# An antibody Fv against a retrotransposon gag domain

The target was the retrotransposon gag domain-containing protein of *Dorcoceras hygrometricum*.

Target sequence (residues unprefixed below): MREMGVVISWESFRTTFHQEYTLESYYNTKEREFVNLVQGNLKVAEYARQFSSLLSYAPHVANQEWTKQSRFLRGLRPDLFQLVLAGSPSNYAEAVDRTIDI

Starting Fv (heavy chain H: and light chain L:, each numbered sequentially): VH: QVQLKQSDAELVKPGASVKISCKASGYISDLAVTHWVKQKPEQGLDWIGYINPENDYTKYNEKFKDKVTLTADKSSSTASMHLNSLTSEDSAVYFCKRYDPGGNYWGQGTTLTVSS VL: DILMTQSHKFMSTSVGDRVSITCKASQDIKSYLAWYQQKPGRSPKVLIYSASNRYTGVPDRFTGSGSGTDFTLTISNVQSEDLTDYFCQQHRTVPFTFGVGTKLELK

Co-folded model of the target and the binder:
Amino acid sequence: MREMGVVISWESFRTTFHQEYTLESYYNTKEREFVNLVQGNLKVAEYARQFSSLLSYAPHVANQEWTKQSRFLRGLRPDLFQLVLAGSPSNYAEAVDRTIDI
Amino acid sequence: QVQLKQSDAELVKPGASVKISCKASGYISDLAVTHWVKQKPEQGLDWIGYINPENDYTKYNEKFKDKVTLTADKSSSTASMHLNSLTSEDSAVYFCKRYDPGGNYWGQGTTLTVSS
Amino acid sequence: DILMTQSHKFMSTSVGDRVSITCKASQDIKSYLAWYQQKPGRSPKVLIYSASNRYTGVPDRFTGSGSGTDFTLTISNVQSEDLTDYFCQQHRTVPFTFGVGTKLELK
């Protein structure tokens, strides 16, 4: 039946499938980068920038103020983590500011 | 809703030691840290120190470093302050204060009276 | 240590007035300042955090302002229950020092 038969070439199918798979893989890769992000050897400012940049790929974190603050603080080097906690930051923005201020 | 309940008032003799406890009820965040504050009658408030119950990390005001030891028991949601070698200068109301994402909570205070 | 100065230990006012309580830090504390209210025999209650943000449930008549070293708690339309003690505290640098307090009294 000709009207049923959109002729899909093998090449057209492969190209479409590959594009969709690649986009999904990119988002999954970025989400994993966020989940695994820690300060490690990064300078504080660089850690803060990477955290902010990757946050858009984790909306379940980005949309919850407490979760956002908690994940940011827990990625810090242990000595910085304790110093920032001592000041009892009220939200994510203050937690970031206090971290940079040290 | 978090509530902090502190131990009852204490009347002790000079040279003794005392333990003041602060028990939290309600949800306990893993970022919940406990601060301790001293208030003498008609005087200001002095920050004593804080403890993180997740790893027992402590920070003390240098003024209290040799007087106070802070401990925490995560399983009972209780933080404790130990004061040693008590003198009349230690007579005060002592507060615990807890920070967590739900807010800032104060215990009701524990009155310590050091009297011969 | 950062000295927190409240220049007036006592202030007189009337119900319905506007009053401003000041707090000055001996060095820059950015906006890391909290205001507390304390009634006789009670524990302190947070009114303002981060210099200007009202804590949940605090009436609109309480306003915090300032940054750096100079801070103000303003109470508009003073109520009888507001005639009590007010403290500032800096949270920038350990030890987290308090002001000595300002007692608001009926004129």
């Amino acid at each position: 039946m000709r009207e049923m038969g959109v002729v899909i070439s093998w090449e057209s199918f492969r190209t479409t499938f590959h594009q969709e798979y690649t986009l999904e893989s990119y988002y999954n890769t970025k989400e994993r980068e966020f989940v695994n992000l820690v300060q490690g050897n990064l300078k504080v400012a660089e850690y803060a920038r990477q955290f902010s940049s990757l946050l858009s790929y984790a909306p379940h974190v980005a949309n919850q103020e407490w979760t956002k603050q908690s994940r940011f603080l827990r990625g810090l080097r242990p000595d910085l983590f304790q110093l920032v906690l001592a000041g009892s930051p009220s939200n994510y923005a203050e937690a970031v500011d206090r971290t940079i201020d040290i | 809703q978090v509530q902090l309940k502190q131990s009852d008032a204490e009347l002790v003799k000079p040279g003794a030691s005392v333990k003041i406890s602060c028990k939290a009820s309600g949800y306990i965040s893993d970022l919940a840290v406990t601060h301790w504050v001293k208030q003498k009658p008609e005087q200001g408030l002095d920050w004593i120190g804080y403890i993180n119950p997740e790893n027992d990390y402590t920070k003390y005001n240098e003024k209290f470093k040799d007087k106070v030891t802070l401990t925490a028991d995560k399983s009972s949601s209780t933080a404790s302050m130990h004061l040693n070698s008590l003198t009349s200068e230690d007579s005060a109301v002592y507060f615990c204060k807890r920070y967590d994402p739900g807010g800032n909570y104060w215990g009701q205070g524990t009155t310590l009276t050091v009297s011969s | 240590d950062i000295l927190m100065t409240q220049s007036h230990k006592f202030m007189s006012t009337s119900v319905g007035d506007r009053v401003s309580i000041t707090c000055k830090a001996s060095q820059d504390i950015k906006s890391y300042l909290a205001w507390y209210q304390q009634k006789p025999g009670r524990s302190p209650k947070v009114l303002i955090y981060s210099a200007s943000n009202r804590y949940t449930g605090v009436p609109d008549r309480f306003t915090g302002s300032g940054s750096g070293t100079d801070f103000t708690l303003t109470i508009s339309n003073v109520q009888s229950e507001d005639l009590t003690d007010y403290f500032c505290q800096q949270h920038r640098t350990v030890p987290f020092t308090f002001g000595v307090g300002t007692k608001l009294e009926l004129k």

All structures and binding effects here were computed, and only experiments could confirm them.

## The acidic patch and CDR-H3

The first step, L:Lys30→Arg in CDR-L1, left predicted binding about the same. Lysine had formed a salt bridge with Asp97, whereas arginine paired with Asp101, about a helical turn away. One acidic partner seemed as good as the other, and the starting design remained the template for further mutations.

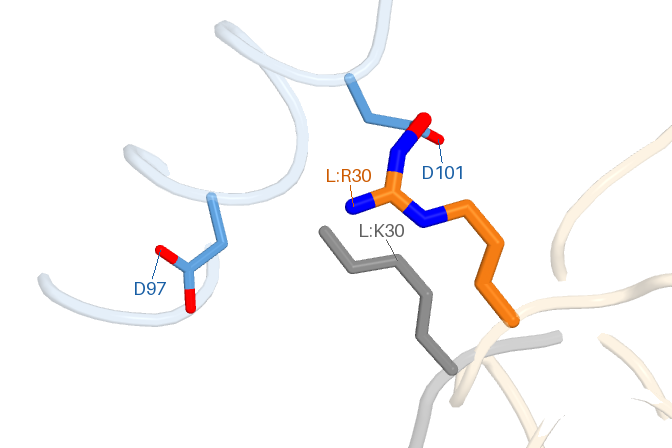
L:Lys30→Arg near Asp97 and Asp101, with the old side chain gray, the new one orange and target residues blue. Here and below, any dashes link polar atoms that lie close in one sampled model; only those that persist from model to model count as bonds in the text.

H:Tyr99→Ile in CDR-H3 was computed to be roughly neutral and was not kept. Tyrosine had hydrogen-bonded to Gln69 and the Pro89 backbone while lying against Ser88 and Pro89. Isoleucine, which lacks a hydroxyl, met Leu85 instead. The Fv also adopted a different pose, so this did not show that the two were interchangeable in the original one.

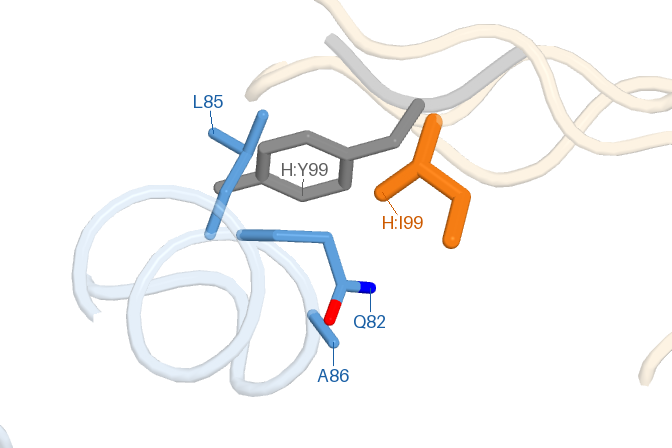
H:Tyr99→Ile near Gln82, Leu85 and Ala86, with the old binder laid onto the new pose.

With H:Gly102→Arg and L:Ser31→Lys together, the design was expected to be a stronger binder and became the template. Neither original residue had touched the target consistently. Now the CDR-H3 arginine lay against Trp66, and the CDR-L1 lysine took over the Asp97 salt bridge from L:Lys30. L:Tyr32 traded its hydrogen bond to the Asp97 side chain for bonds to that residue's backbone and to Asp101, while H:Tyr50 lost its bond to the Gln82 backbone. Both new side chains suited their partners, but their contributions could not be separated.

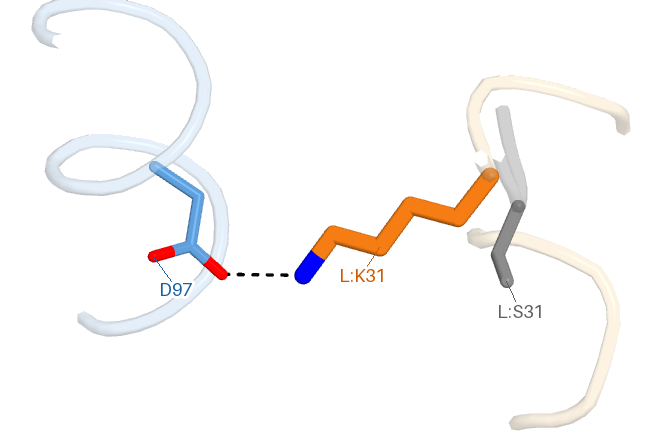
L:Ser31→Lys beside Asp97.

## Around Phe81 and Gln82

The modelled interaction got stronger with H:Tyr57→His in CDR-H2, and the mutation was carried forward. Both rings rested against Gln82, but with histidine present, nearby H:Asn52 gained a hydrogen bond to that glutamine. The smaller ring may have given the amides room to meet.

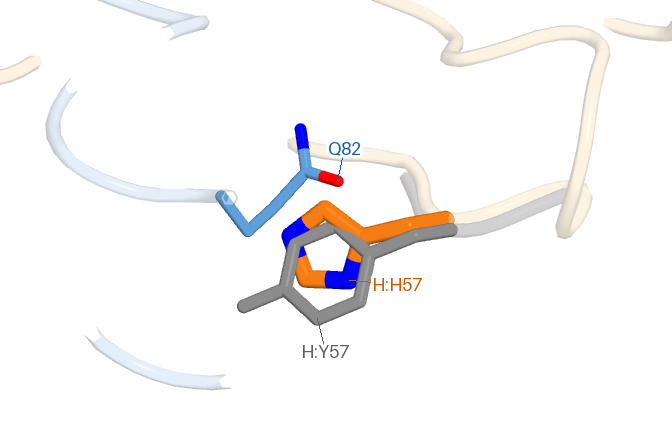
H:Tyr57→His beside Gln82.

Combining H:Leu31→His with H:Pro101→Tyr was computed to be highly unfavorable. In CDR-H1, leucine had touched Ser70, Arg74 and Phe81, of which histidine kept only Phe81. In CDR-H3, proline had rested on Gln69, whereas tyrosine reached Ser70, Leu73 and Leu85. The rings may have competed for one hydrophobic surface, or the loop may have needed proline's rigidity; neither mutation could be blamed individually.

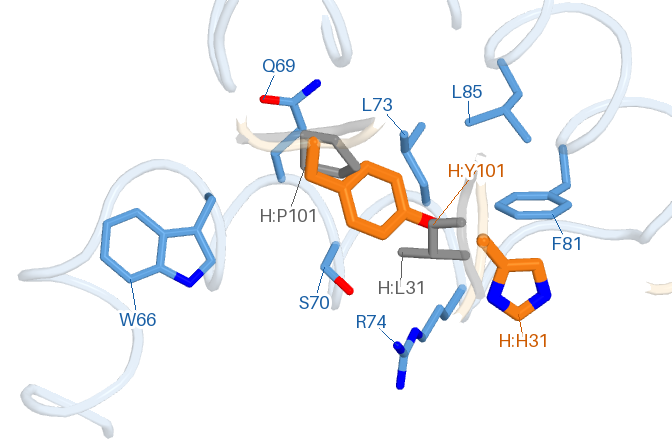
H:Leu31→His and H:Pro101→Tyr among Trp66, Gln69, Ser70, Leu73, Arg74, Phe81 and Leu85.

On its own, H:Leu31→Val made little difference to predicted affinity, and leucine stayed. Valine preserved the contacts with Arg74 and Phe81 and exchanged Ser70 for Leu73. This patch apparently accepted either branched aliphatic side chain.

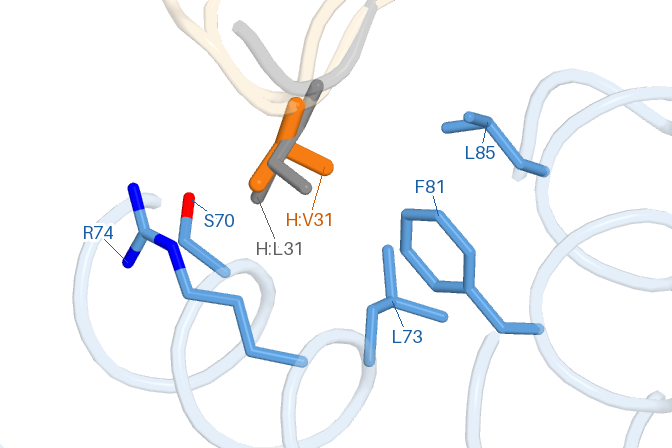
H:Leu31→Val near Ser70, Leu73, Arg74, Phe81 and Leu85.

## The Gly87–Asn91 loop and its flanking helices

L:Asn53→Ser in CDR-L2 had essentially no computed effect and was not adopted. Neither small polar residue engaged the target steadily, so there was probably little to gain or lose.

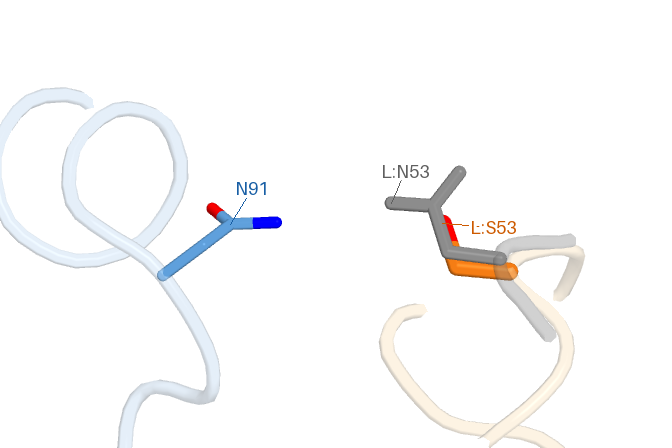
L:Asn53→Ser near Asn91.

The design carrying H:Tyr99→Gly and L:Tyr49→Arg was expected to be a weaker binder. Glycine only brushed Ser88, giving up the tyrosine's hydrogen bonds and its packing across Leu85, Ser88 and Pro89, although H:Leu31 picked up Leu85. The framework residue L:Tyr49 had touched Ser90 and hydrogen-bonded to Asn91. Arginine instead bonded to the Gly87 and Ser88 backbone and formed a salt bridge with Glu94, while L:Ser50 lost its bond to that glutamate. The new charge also sat close to Arg98, so repulsion, the missing heavy-chain ring or both could have outweighed the gains.

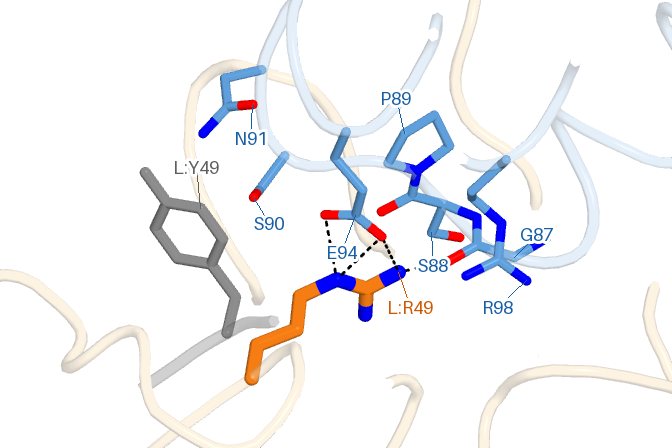
L:Tyr49→Arg beside the Gly87–Asn91 loop, Glu94 and Arg98.

H:Ala32→Tyr in CDR-H1 made the modelled interaction much weaker. Both residues merely grazed Leu85, and the neighbors even gained contacts: H:Leu31 with Leu73, and the H:Asp30 backbone with Arg74. The contacts did not explain the result, though the bulky ring may have fitted poorly within the antibody itself.

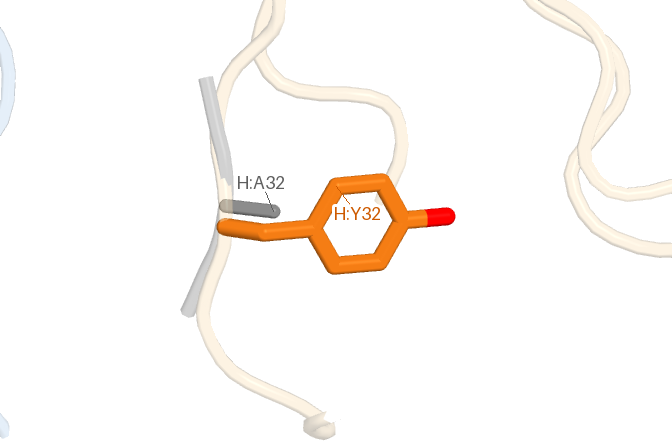
H:Ala32→Tyr, with no target residue close enough to be drawn.

Predicted binding held about level with L:Ser50→Arg in CDR-L2, leaving the template as it was. Serine had hydrogen-bonded to Glu94; arginine lay along that residue and formed a salt bridge with Asp97. Since L:Lys31 already served Asp97 in the template, another positive charge may have added little.

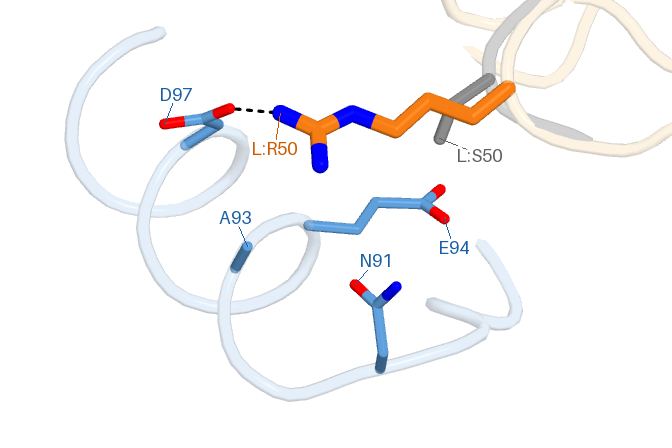
L:Ser50→Arg near Asn91, Ala93, Glu94 and Asp97.

The pairing of H:Tyr50→Arg and L:Tyr49→Pro was computed to be strongly unfavorable. The CDR-H2 tyrosine had covered Ala86, and the light-chain one had met Ser90 and Asn91. The variant could not be placed reliably on the target, so its contacts were unknown. A charge beside the alanine or a proline distorting the framework could each have been responsible.

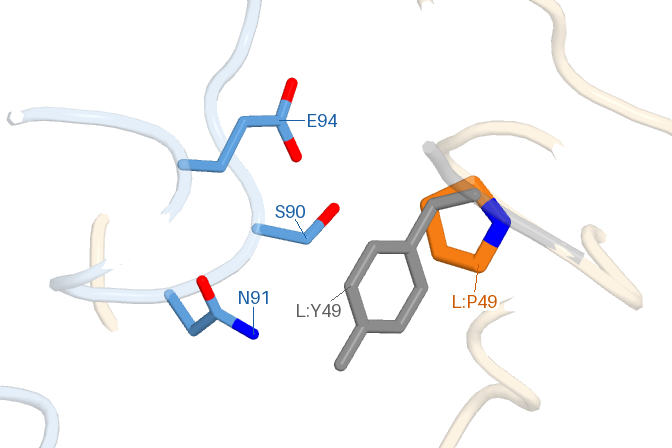
L:Tyr49→Pro near Ser90, Asn91 and Glu94, with the variant laid onto the earlier design's pose.

## Arg74, Arg98 and the surface between

With H:Asp30→Asn in CDR-H1, the Fv was expected to be a weaker binder. The salt bridge to Arg74 became a hydrogen bond from a neutral amide. Because the side chains are nearly identical in shape, the lost negative charge was the likely cause.

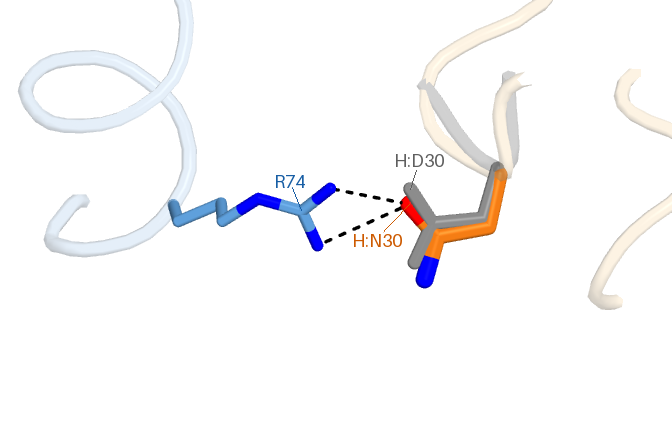
H:Asp30→Asn beside Arg74.

The modelled interaction weakened sharply after L:Tyr32→Leu. This CDR-L1 tyrosine had lain against Arg98 and Asp101, hydrogen-bonding to Asp101 and to the backbone of Asp97 and Arg98. With leucine, no dependable binding arrangement emerged, suggesting that hydrophobic bulk could not replace a flat ring with a polar tip.

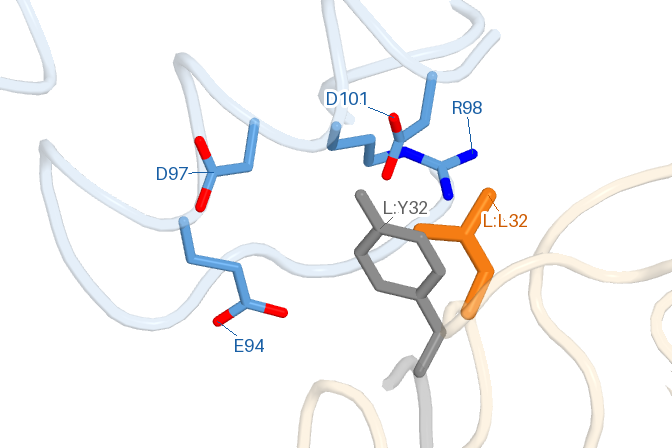
L:Tyr32→Leu near Glu94, Asp97, Arg98 and Asp101.

H:Asn55→Ile together with H:Tyr99→Gln was computed to be very unfavorable. The CDR-H2 asparagine had only skimmed Gln82, whereas isoleucine reached Pro78 and Phe81. Glutamine touched Leu85 and bonded to its backbone, but lost the tyrosine's hold on Gln69, Ser88 and Pro89. The pose shifted, bringing H:Val33 and H:Tyr50 onto Gln82 and H:His57 onto Pro78. It also separated H:Tyr50 from Ala86, H:Asn52 from its Gln82 bond and L:Lys31 from its Asp97 salt bridge. The new packing apparently failed to compensate, whichever mutation drove the movement.

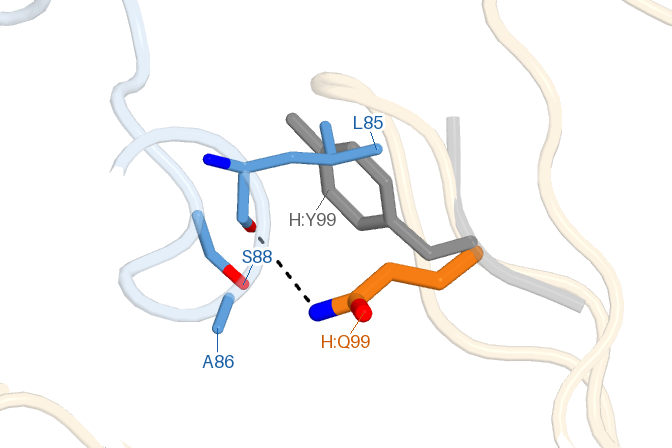
H:Tyr99→Gln near Leu85, Ala86 and Ser88, with the old binder laid onto the new pose.

Introducing L:Tyr49→Ala and L:His91→Ser strengthened the modelled interaction, and this design became the template. Alanine gave up the Asn91 hydrogen bond and only just reached Ser90 and Glu94. In CDR-L3, serine kept histidine's backbone hydrogen bond to Arg98 and added one through its hydroxyl, while L:Lys30 lost a salt bridge with Asp101. Smaller side chains may have accommodated Arg98 better, but neither mutation was tested alone.

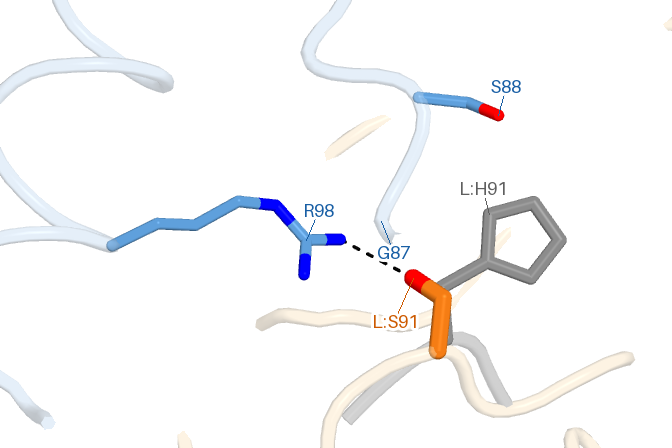
L:His91→Ser near Gly87, Ser88 and Arg98.

L:Ser50→Asp with L:Asn53→Ser left predicted affinity about where it was, and neither was retained. Aspartate replaced the Glu94 hydrogen bond with bonds to Ser90 and a salt bridge to Arg98, while position 53 stayed peripheral. L:Lys31 gained a salt bridge with Glu94, and H:Asn52 settled against Gln82. Placing the new carboxylate beside the like-charged Glu94 may have cancelled these gains.

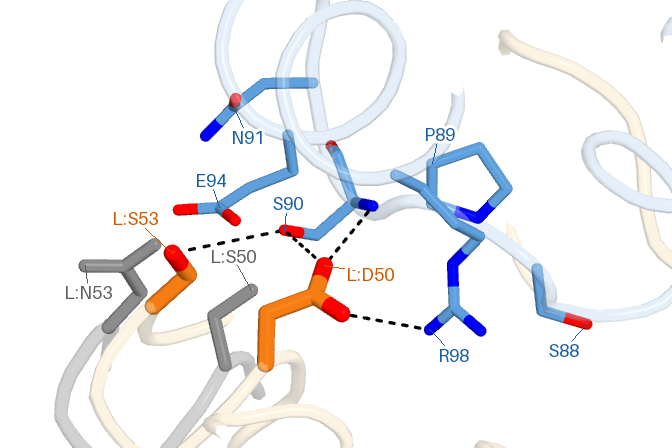
L:Ser50→Asp and L:Asn53→Ser near Ser88, Pro89, Ser90, Asn91, Glu94 and Arg98.

## The interface as a whole

The best design carried H:Tyr57→His, H:Gly102→Arg, L:Ser31→Lys, L:Tyr49→Ala and L:His91→Ser. It was expected to be a much stronger binder than the starting Fv, and its interface was modelled with confidence.

Its sequence: VH: QVQLKQSDAELVKPGASVKISCKASGYISDLAVTHWVKQKPEQGLDWIGYINPENDHTKYNEKFKDKVTLTADKSSSTASMHLNSLTSEDSAVYFCKRYDPRGNYWGQGTTLTVSS VL: DILMTQSHKFMSTSVGDRVSITCKASQDIKKYLAWYQQKPGRSPKVLIASASNRYTGVPDRFTGSGSGTDFTLTISNVQSEDLTDYFCQQSRTVPFTFGVGTKLELK

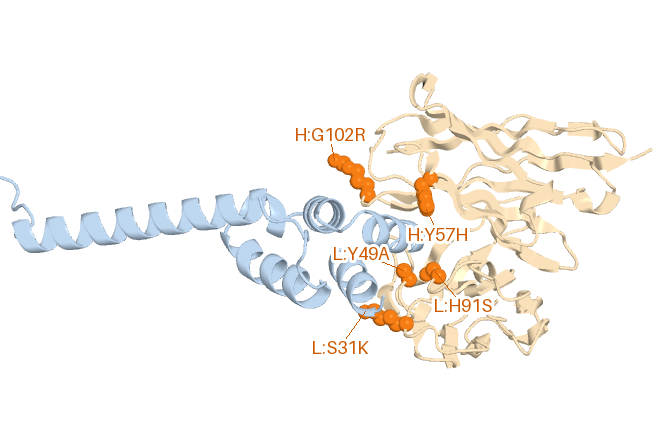
The final complex, with the target pale blue, the binder pale orange and side chains that differ from the start as orange spheres.

On the heavy chain, the predictions favored an acid at H:30 facing Arg74, a branched aliphatic residue at H:31 against Phe81, and histidine at H:57 with H:Asn52 engaging Gln82. H:Tyr99 spanned Gln69, Leu85 and the loop, although isoleucine matched it in another pose. H:Tyr50 covered Ala86, and H:Pro101 and H:Arg102 met Trp66, but these were only varied in pairs.

On the light chain, the predictions favored tyrosine at L:32 against Arg98 and Asp101. They also supported, as parts of paired mutations, lysine at L:31 facing Asp97, serine at L:91 bonding to Arg98, and alanine at L:49. Further charge at L:50 brought no computed benefit, perhaps because Glu94, Asp97 and Arg98 crowd opposite charges together.

The clearest things to avoid, by these predictions, were neutralizing H:Asp30, putting a large ring at H:32 and replacing L:Tyr32 with a plain aliphatic side chain.